Mutating a nanobody against a sensory rhodopsin transducer

The target was the sensory rhodopsin transducer from Aromatoleum aromaticum.

Target sequence: MDPIGKRRWAIAEGYIPPSSPDASYELKSHEAACILNAGDRLAQIKITIFFTDREPAGPYLLTVPPRRTCHLRFDELDNPEPIPVNTPYSSVIESTVPVVVQHTRLDSRQAALALLTTIAYAD

Starting nanobody, numbered sequentially along the chain: QVQLVESGGGLVQPGGSLRLSCAASGFDVSRYLSAWFRQAPGKEREGVSWLSSNFGQETYVDSVKDRFTISRHNANNTVYLQMNMLKPEDTAIYYCAALDPRSTTDDFVLEYYWGQGTQVTVSS

This is the structural model for those sequences.
Amino acid sequence: MDPIGKRRWAIAEGYIPPSSPDASYELKSHEAACILNAGDRLAQIKITIFFTDREPAGPYLLTVPPRRTCHLRFDELDNPEPIPVNTPYSSVIESTVPVVVQHTRLDSRQAALALLTTIAYAD
Amino acid sequence: QVQLVESGGGLVQPGGSLRLSCAASGFDVSRYLSAWFRQAPGKEREGVSWLSSNFGQETYVDSVKDRFTISRHNANNTVYLQMNMLKPEDTAIYYCAALDPRSTTDDFVLEYYWGQGTQVTVSS
């Protein structure tokens, strides 16, 4: 049975809000990709970050084990370089096996908290 | 010149431990997806463990989970595989590998840089 998902994904929206000082980890502003590997083979993931006015950053390399999920925070990517806050970006996420990618953002600069989520574009 | 050199293999009794080392030269191993593969006699080479370039993410196949530990020491550009509670079925040549950052989805080919391998034999 073919696993659910696709191997090439894009998130055309990206923005890491500036963090409130001293917010707990769960409440710090962040941007995340949620990657589901519902299949039986390891997913090897390559992420490339695109900007409006500079060359792309990356590749950022990681894995998602079979039958597992990964919730990665873009604000925590640092190898080869961190993604700047307060800067629009987009991402392309590639996988060696089919995965499903969903995007989330938490903006906690105000007590009312703002959260958004979308499914990524699959090619 | 990219090079990976494994060491630390040998003969060990069931239940024993070994620590494999993989010294990298010609590149910064922390920027690559590091991996250990193994090939048992008459079998295909199989992945055993992976260490990502971000978050320190460690991944293991089920057959070695909780027995093997992958790690990296950036100061000496070396990747390790600590193997505990070894079983006869762990007998294999173990290869260190690093994912080539030039790998692309255009050809969907993942190219690893490979070491020459080190033999691990587990027998009573």
């Amino acid at each position: 049975m073919d696993p659910i998902g696709k191997r090439r994904w894009a998130i055309a929206e990206g923005y890491i809000p500036p963090s409130s000082p001293d917010a707990s980890y769960e409440l710090k502003s962040h941007e995340a990709a949620c990657i589901l590997n519902a299949g039986d083979r390891l997913a090897q993931i390559k992420i490339t970050i695109f900007f409006t006015d500079r060359e792309p950053a990356g590749p950022y390399l990681l894995t998602v084990p079979p039958r597992r999920t990964c919730h990665l925070r873009f604000d925590e990517l640092d190898n080869p370089e961190p993604i700047p806050v307060n800067t629009p970006y987009s991402s392309v996420i590639e996988s060696t096996v089919p995965v499903v990618v969903q995007h989330t953002r938490l903006d906690s600069r105000q007590a009312a908290l703002a959260l958004l989520t979308t499914i990524a574009y699959a090619d | 010149q990219v090079q990976l050199v494994e060491s630390g293999g040998g003969l060990v009794q069931p239940g024993g431990s070994l620590r494999l080392s993989c010294a990298a030269s010609g590149f910064d191993v922390s920027r690559y997806l590091s991996a250990w593969f193994r090939q048992a006699p008459g079998k295909e080479r199989e992945g055993v463990s992976w260490l990502s370039s971000n978050f320190g993410q460690e991944t293991y196949v089920d057959s070695v989970k909780d027995r093997f530990t992958i790690s990296r020491h950036n100061a000496n550009n070396t990747v390790y595989l600590q193997m505990n509670m070894l079983k006869p079925e762990d007998t294999a040549i173990y290869y260190c590998a690093a994912l080539d950052p030039r790998s692309t989805t255009d050809d969907f080919v993942l190219e690893y840089y490979w070491g020459q391998g080190t033999q691990v034999t587990v027998s009573s």

All structures and outcomes below are computed predictions that no experiment has verified.

Design 1. The binder was given S52T+Y112F. In CDR2, S52 had rested against target L62, and in CDR3, Y112 had hydrogen-bonded to target Q44. Predicted association was strongly disfavored relative to the parent, here the starting nanobody. No reliable bound structure emerged. Phenylalanine lacks tyrosine's hydrogen-bonding hydroxyl, and threonine's extra methyl may have crowded position 52, so either could have been responsible.

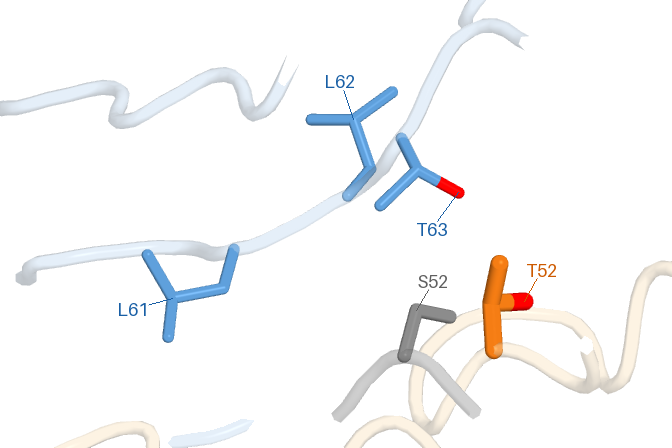
S52T near target L61, L62 and T63, with the old side chain gray, the new one orange and target residues blue. These views use one predicted model apiece and draw its polar contacts as dashes; some don't hold up in repeat predictions, and the text doesn't count them.

Design 2. Next came S30D+L99S. The backbone of S30, in CDR1, had hydrogen-bonded to target N79, while L99 in CDR3 had only grazed target Q44 and L61. Against the parent, predicted binding came out worse. The binder could not be placed with confidence, leaving no contacts to show whether the new charge or the lost leucine mattered more.

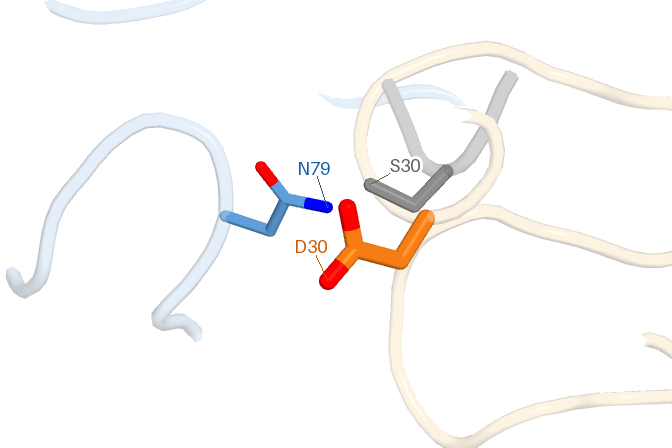
S30D beside target N79.

Design 3. T105L+V109Y changed CDR3, where T105 had brushed target E94 and V109 had no lasting contact. Computed binding was judged better than the parent's. L105 lay against target E94, S95 and T96, while Y109 stayed off the target and binder Q57 lost its packing against target T63. Leucine's larger nonpolar surface plausibly covered this patch more fully, though neither mutation was tested alone. Both were carried forward.

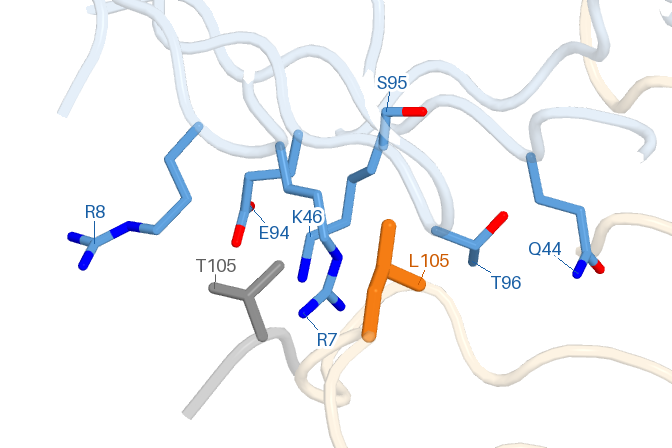
T105L with nearby target residues, including K46, E94, S95 and T96.

Design 4. S103A altered a CDR3 residue whose backbone had hydrogen-bonded to target K46. The binder's modelled hold on the target was essentially unchanged. Alanine made the same backbone bond, suggesting that the serine hydroxyl contributed little. The parent kept its serine.

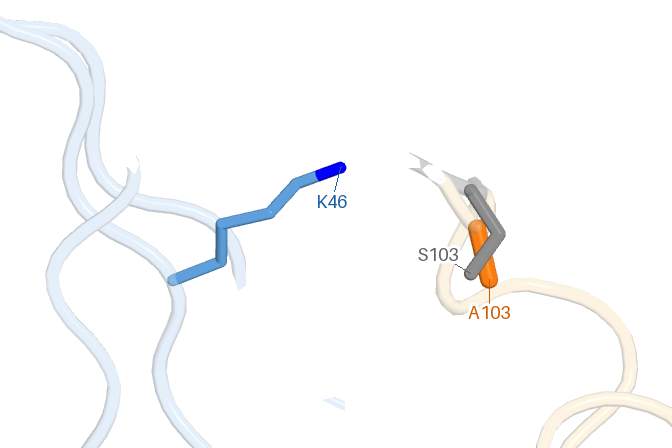
S103A beside target K46.

Design 5. In R31N+F55Y, the outgoing R31 of CDR1 had leaned on target P80, and F55 of CDR2 on target L72, E76 and L77. Predicted association was disfavored relative to the parent. N31 merely skimmed target N79. Y55 hydrogen-bonded to the backbone of target R73 and traded L72 for L62. The new bond may not have repaid the loss of nonpolar contact with P80 and L72.

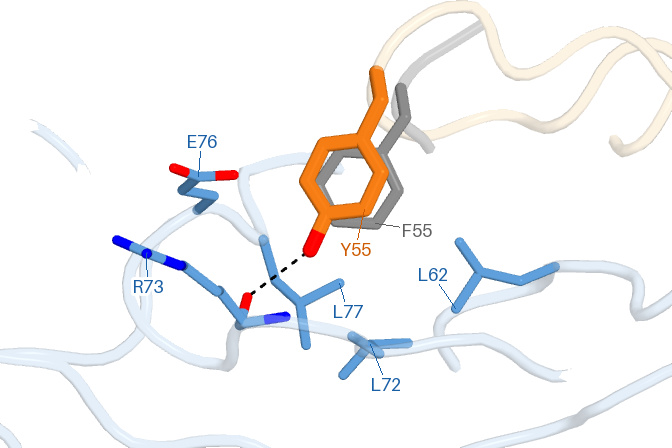
F55Y among target L62, L72, R73, E76 and L77.

Design 6. G56R replaced a CDR2 glycine that had no persistent contact with the target. The prediction came out better than for the parent. Arginine made no lasting contact either, but nearby binder N54 gained packing against target Y60 and lost hydrogen bonds to the backbone of D78 and N79. The contacts do not clearly explain the gain, though a shift in loop shape is possible. G56R joined the parent.

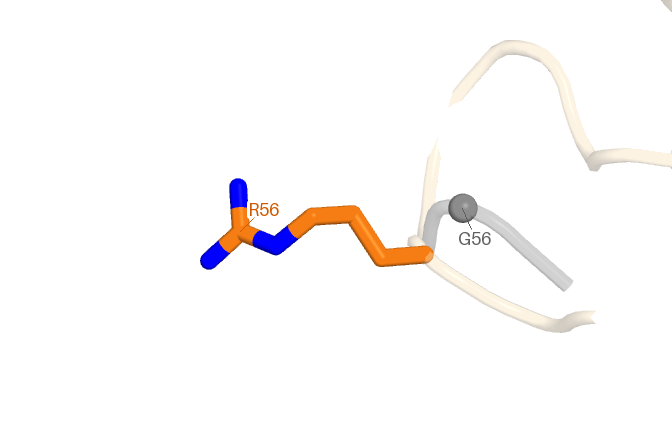
G56R, with no target residue close enough to draw.

Design 7. R102N removed a CDR3 arginine that had not engaged the target in any steady way. Computed binding was judged equivalent to the parent's. N102 lightly touched target K46, and binder S30 gained a hydrogen bond to target N79, apparently to little effect. The mutation was not kept.

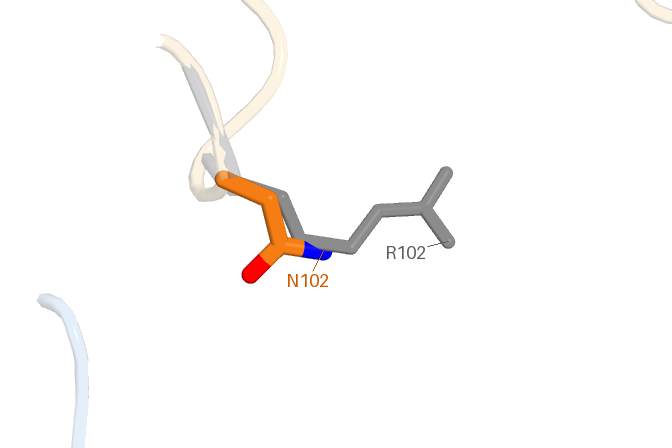
R102N, with no target residue within drawing range.

Design 8. W50I+F108V shrank two aromatic residues. W50 in CDR2 had covered target L42 and T63, while F108 in CDR3 had no stable contact. The modelled hold on the target loosened. I50 reached only L42, and binder T59 lost its contacts with target T63 and P65. V108 met target T96 and binder N54 gained backbone bonds, but these seemingly could not offset the disruption around the missing tryptophan ring.

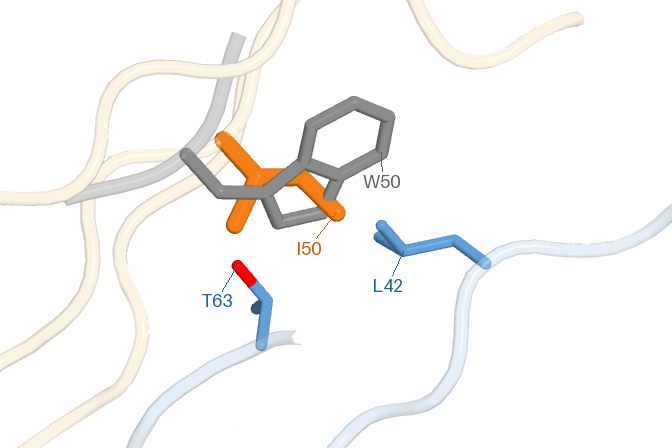
W50I beside target L42 and T63.

Design 9. The mutations were T59V+P101T. T59 in CDR2 had hydrogen-bonded to target T63 and rested on P65, and P101 in CDR3 had grazed target K46, P59 and L61. Predicted association was strongly disfavored relative to the parent. Valine, threonine's shape without the hydroxyl, kept P65 but lost the bond. T101 only skimmed P59, and binder L33 and L105 lost contact with target Q44 and T96, respectively. Removing proline may also have relaxed CDR3.

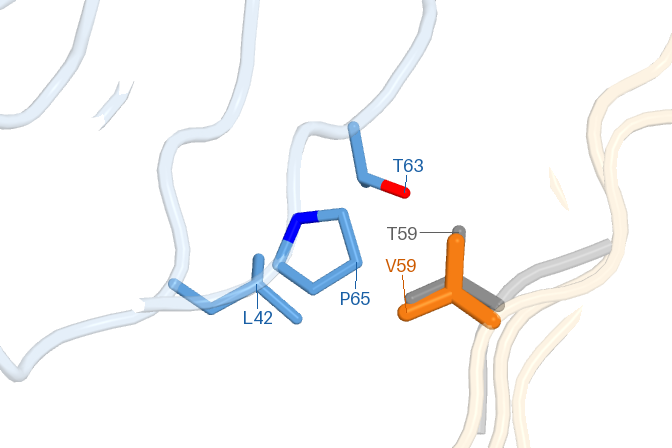
T59V near target L42, T63 and P65.

Design 10. S53I+T59F put larger nonpolar residues into CDR2. S53 had hydrogen-bonded to the backbone of target L61 and to N79, and T59 had contacted target T63 and P65. Against the parent, predicted binding came out far worse. No trustworthy complex was obtained. Both mutations swapped a hydroxyl for bulk, which probably suited these close polar contacts poorly.

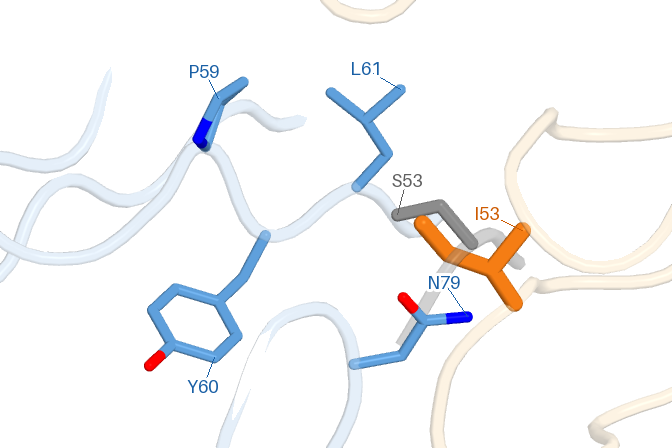
S53I near target P59, Y60, L61 and N79.

Design 11. S52Y+L99F introduced aromatic rings where binder S52 had sat against target L62 and binder L99 had brushed target Q44 and L61. Computed binding was judged far worse than the parent's. The binder found no convincing position on the target. Position 52 may have little spare room, which would also fit design 1, but both designs carried a second mutation.

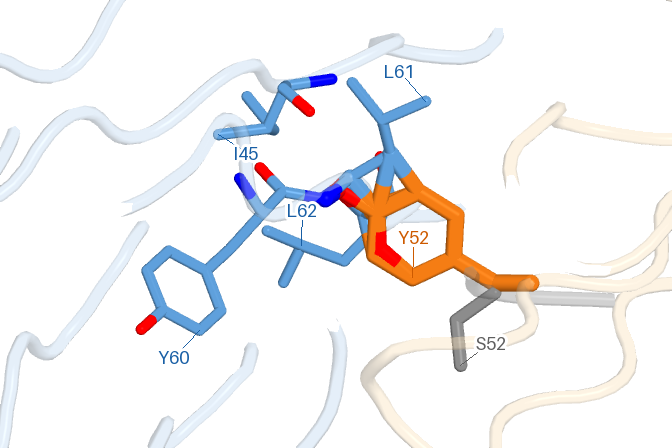
S52Y near target I45, Y60, L61 and L62.

Design 12. N54S+Q57N shortened two CDR2 side chains. N54 had touched target Y60 and N79 and shared a backbone hydrogen bond with D78, while Q57 had bonded to the backbone of target T63. The modelled hold on the target tightened greatly. S54 hydrogen-bonded to the backbone of D78 and N79 and to the D78 side chain. N57 kept the T63 backbone bond, added one to its side chain and nestled against target L62. Shorter polar groups seemingly fitted these partners better, though their separate contributions are unknown. Both entered the parent.

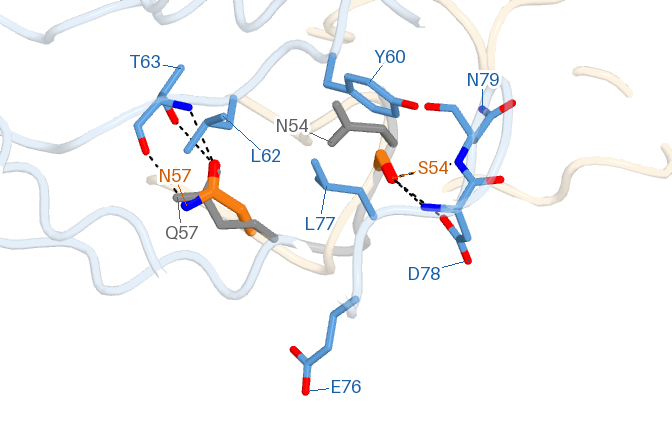
N54S+Q57N with nearby target residues, including L62, T63, D78 and N79.

Design 13. E111N removed a negative charge from a CDR3 position with no regular target contact. Predicted association was on par with the parent. Asparagine also stayed clear of the target, so this charge probably mattered little. The parent remained as it was.

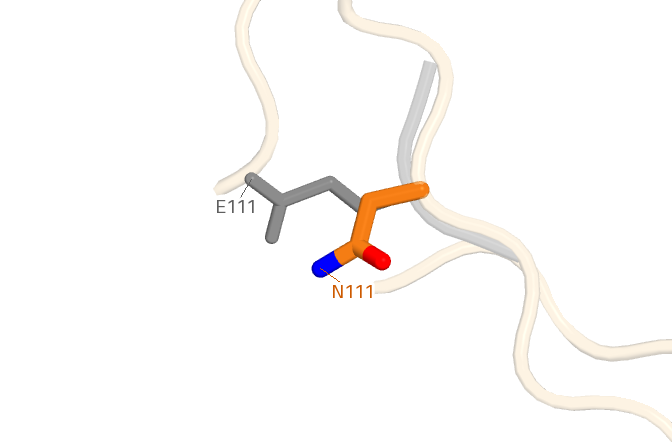
E111N, with no target residue near enough to show.

Design 14. With S53P+D106T, the binder gave up S53, which had bonded to target L61 and N79, and D106 in CDR3, which had skimmed target R7. The prediction came out far worse than for the parent. P53 kept the N79 bond but only leaned on L61, and T106 lost touch with the target. Proline has neither a backbone NH nor a hydroxyl to donate a hydrogen bond. Binder S52 and S54 picked up bonds to L61, evidently without making up the difference.

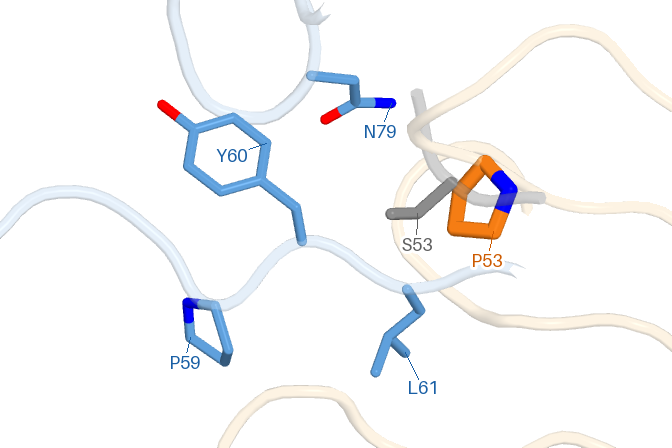
S53P near target P59, Y60, L61 and N79.

Design 15. S53D+L105V changed the same serine along with L105, which in this parent spanned target I45, K46, E94, S95 and T96 and made a backbone hydrogen bond to R7. Computed binding was judged far worse than the parent's. D53 lost its hydrogen bonds and simply lay against target N79, while the shorter V105 reached only E94 and S95. Both sites deteriorated, so either could have driven the result.

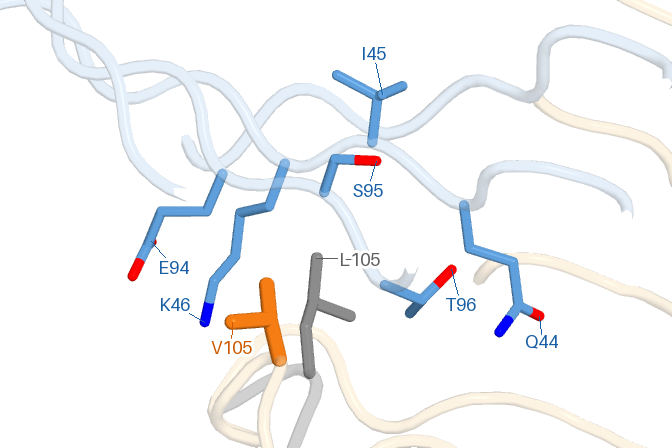
L105V with nearby target residues, including I45, K46, E94, S95 and T96.

Design 16. R31S+L110F altered binder R31, which had rested on target P80, and L110 in CDR3, which had rested on target T96. The modelled hold on the target loosened sharply. S31 only brushed target L61, F110 made no lasting contact, and binder S54 lost its bonds to target D78. Serine was probably too short to reach P80, and the rigid phenyl ring may not have fitted leucine's place.

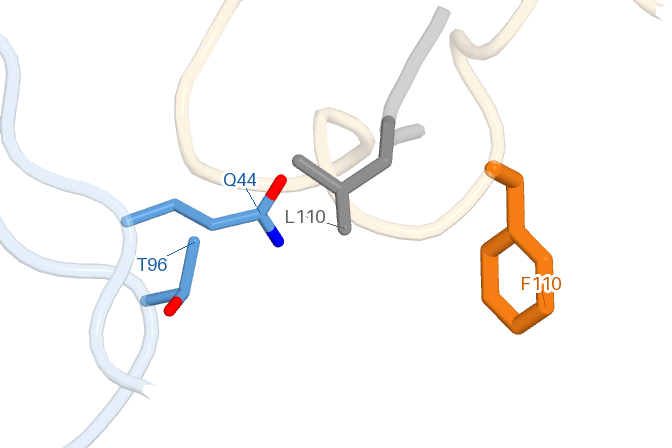
L110F near target Q44 and T96.

Design 17. R31M+W50D replaced the binder residues that had covered target P80 and target L42 and T63, respectively. Predicted association was strongly disfavored relative to the parent. No dependable bound arrangement was found. A small, charged aspartate is a poor substitute for a broad ring beside a leucine, although the methionine may share the blame.

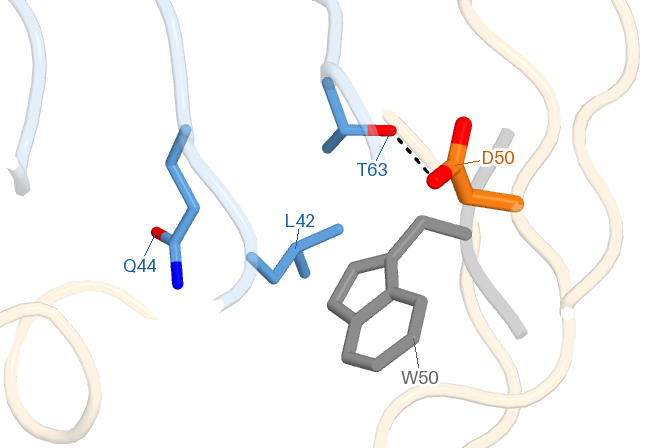
W50D near target L42, Q44 and T63.

Design 18. In F55G+S103T, binder F55 had lain against target L72 and E76, and the S103 backbone had bonded to target K46. Against the parent, predicted binding came out worse. T103 kept that bond, but G55 lost contact with the target. Binder R56 now touched target E76 and formed a salt bridge with D78, while binder S54 lost its D78 bonds and S30 its backbone bond to N79. The missing ring is the likelier cause, though it was not tested alone.

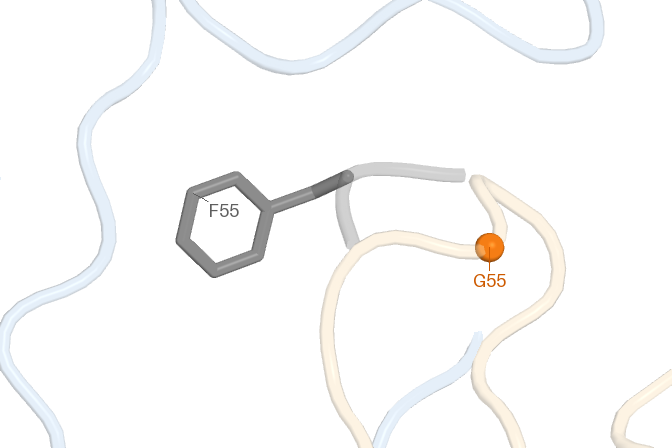
F55G, with the old binder laid onto the new pose and no target residue close enough to draw.

The best overall was design 12, which combined N54S+G56R+Q57N+T105L+V109Y. It had a confidently modelled interface and was predicted to bind far better than the starting nanobody.

Final sequence: QVQLVESGGGLVQPGGSLRLSCAASGFDVSRYLSAWFRQAPGKEREGVSWLSSSFRNETYVDSVKDRFTISRHNANNTVYLQMNMLKPEDTAIYYCAALDPRSTLDDFYLEYYWGQGTQVTVSS

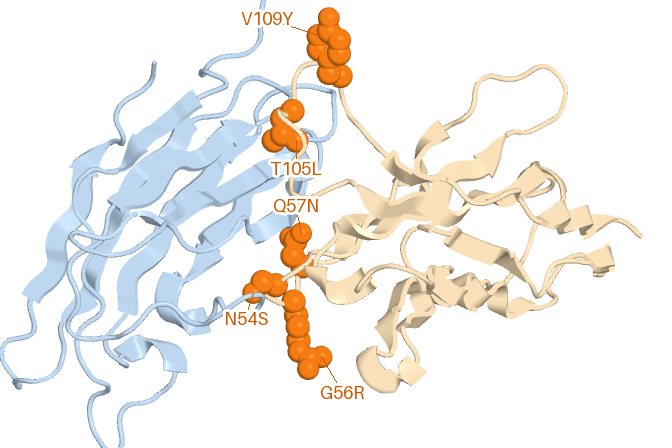
The final complex, with the target pale blue, the binder pale orange and side chains that differ from the start as orange spheres.

Against this target, the predictions favor a CDR2 with small polar side chains: serines at 52, 53 and 54, asparagine at 57 and threonine at 59. These fitted along target L61 to T63 and the D78 and N79 loop, often bonding to its backbone. Around them, the favored residues were tryptophan at 50 over target L42 and T63, phenylalanine at 55 against L72 and E76, and arginine at 31 on P80. Arginine at 56 also helped, for unclear reasons.

In CDR3, the predictions favor leucine at 105, stretching from target I45 and K46 to E94 through T96, along with leucine at 110 on T96 and tyrosine at 112 bonding to Q44. Positions 102, 103 and 111 each tolerated a substitution. The changes to avoid appear to be added bulk at 52, replacing S53, removing the hydroxyl at 59, and shrinking 31, 50, 55 or 105. Each of those warnings comes from paired mutations, so they are firmer as a pattern than for any single position.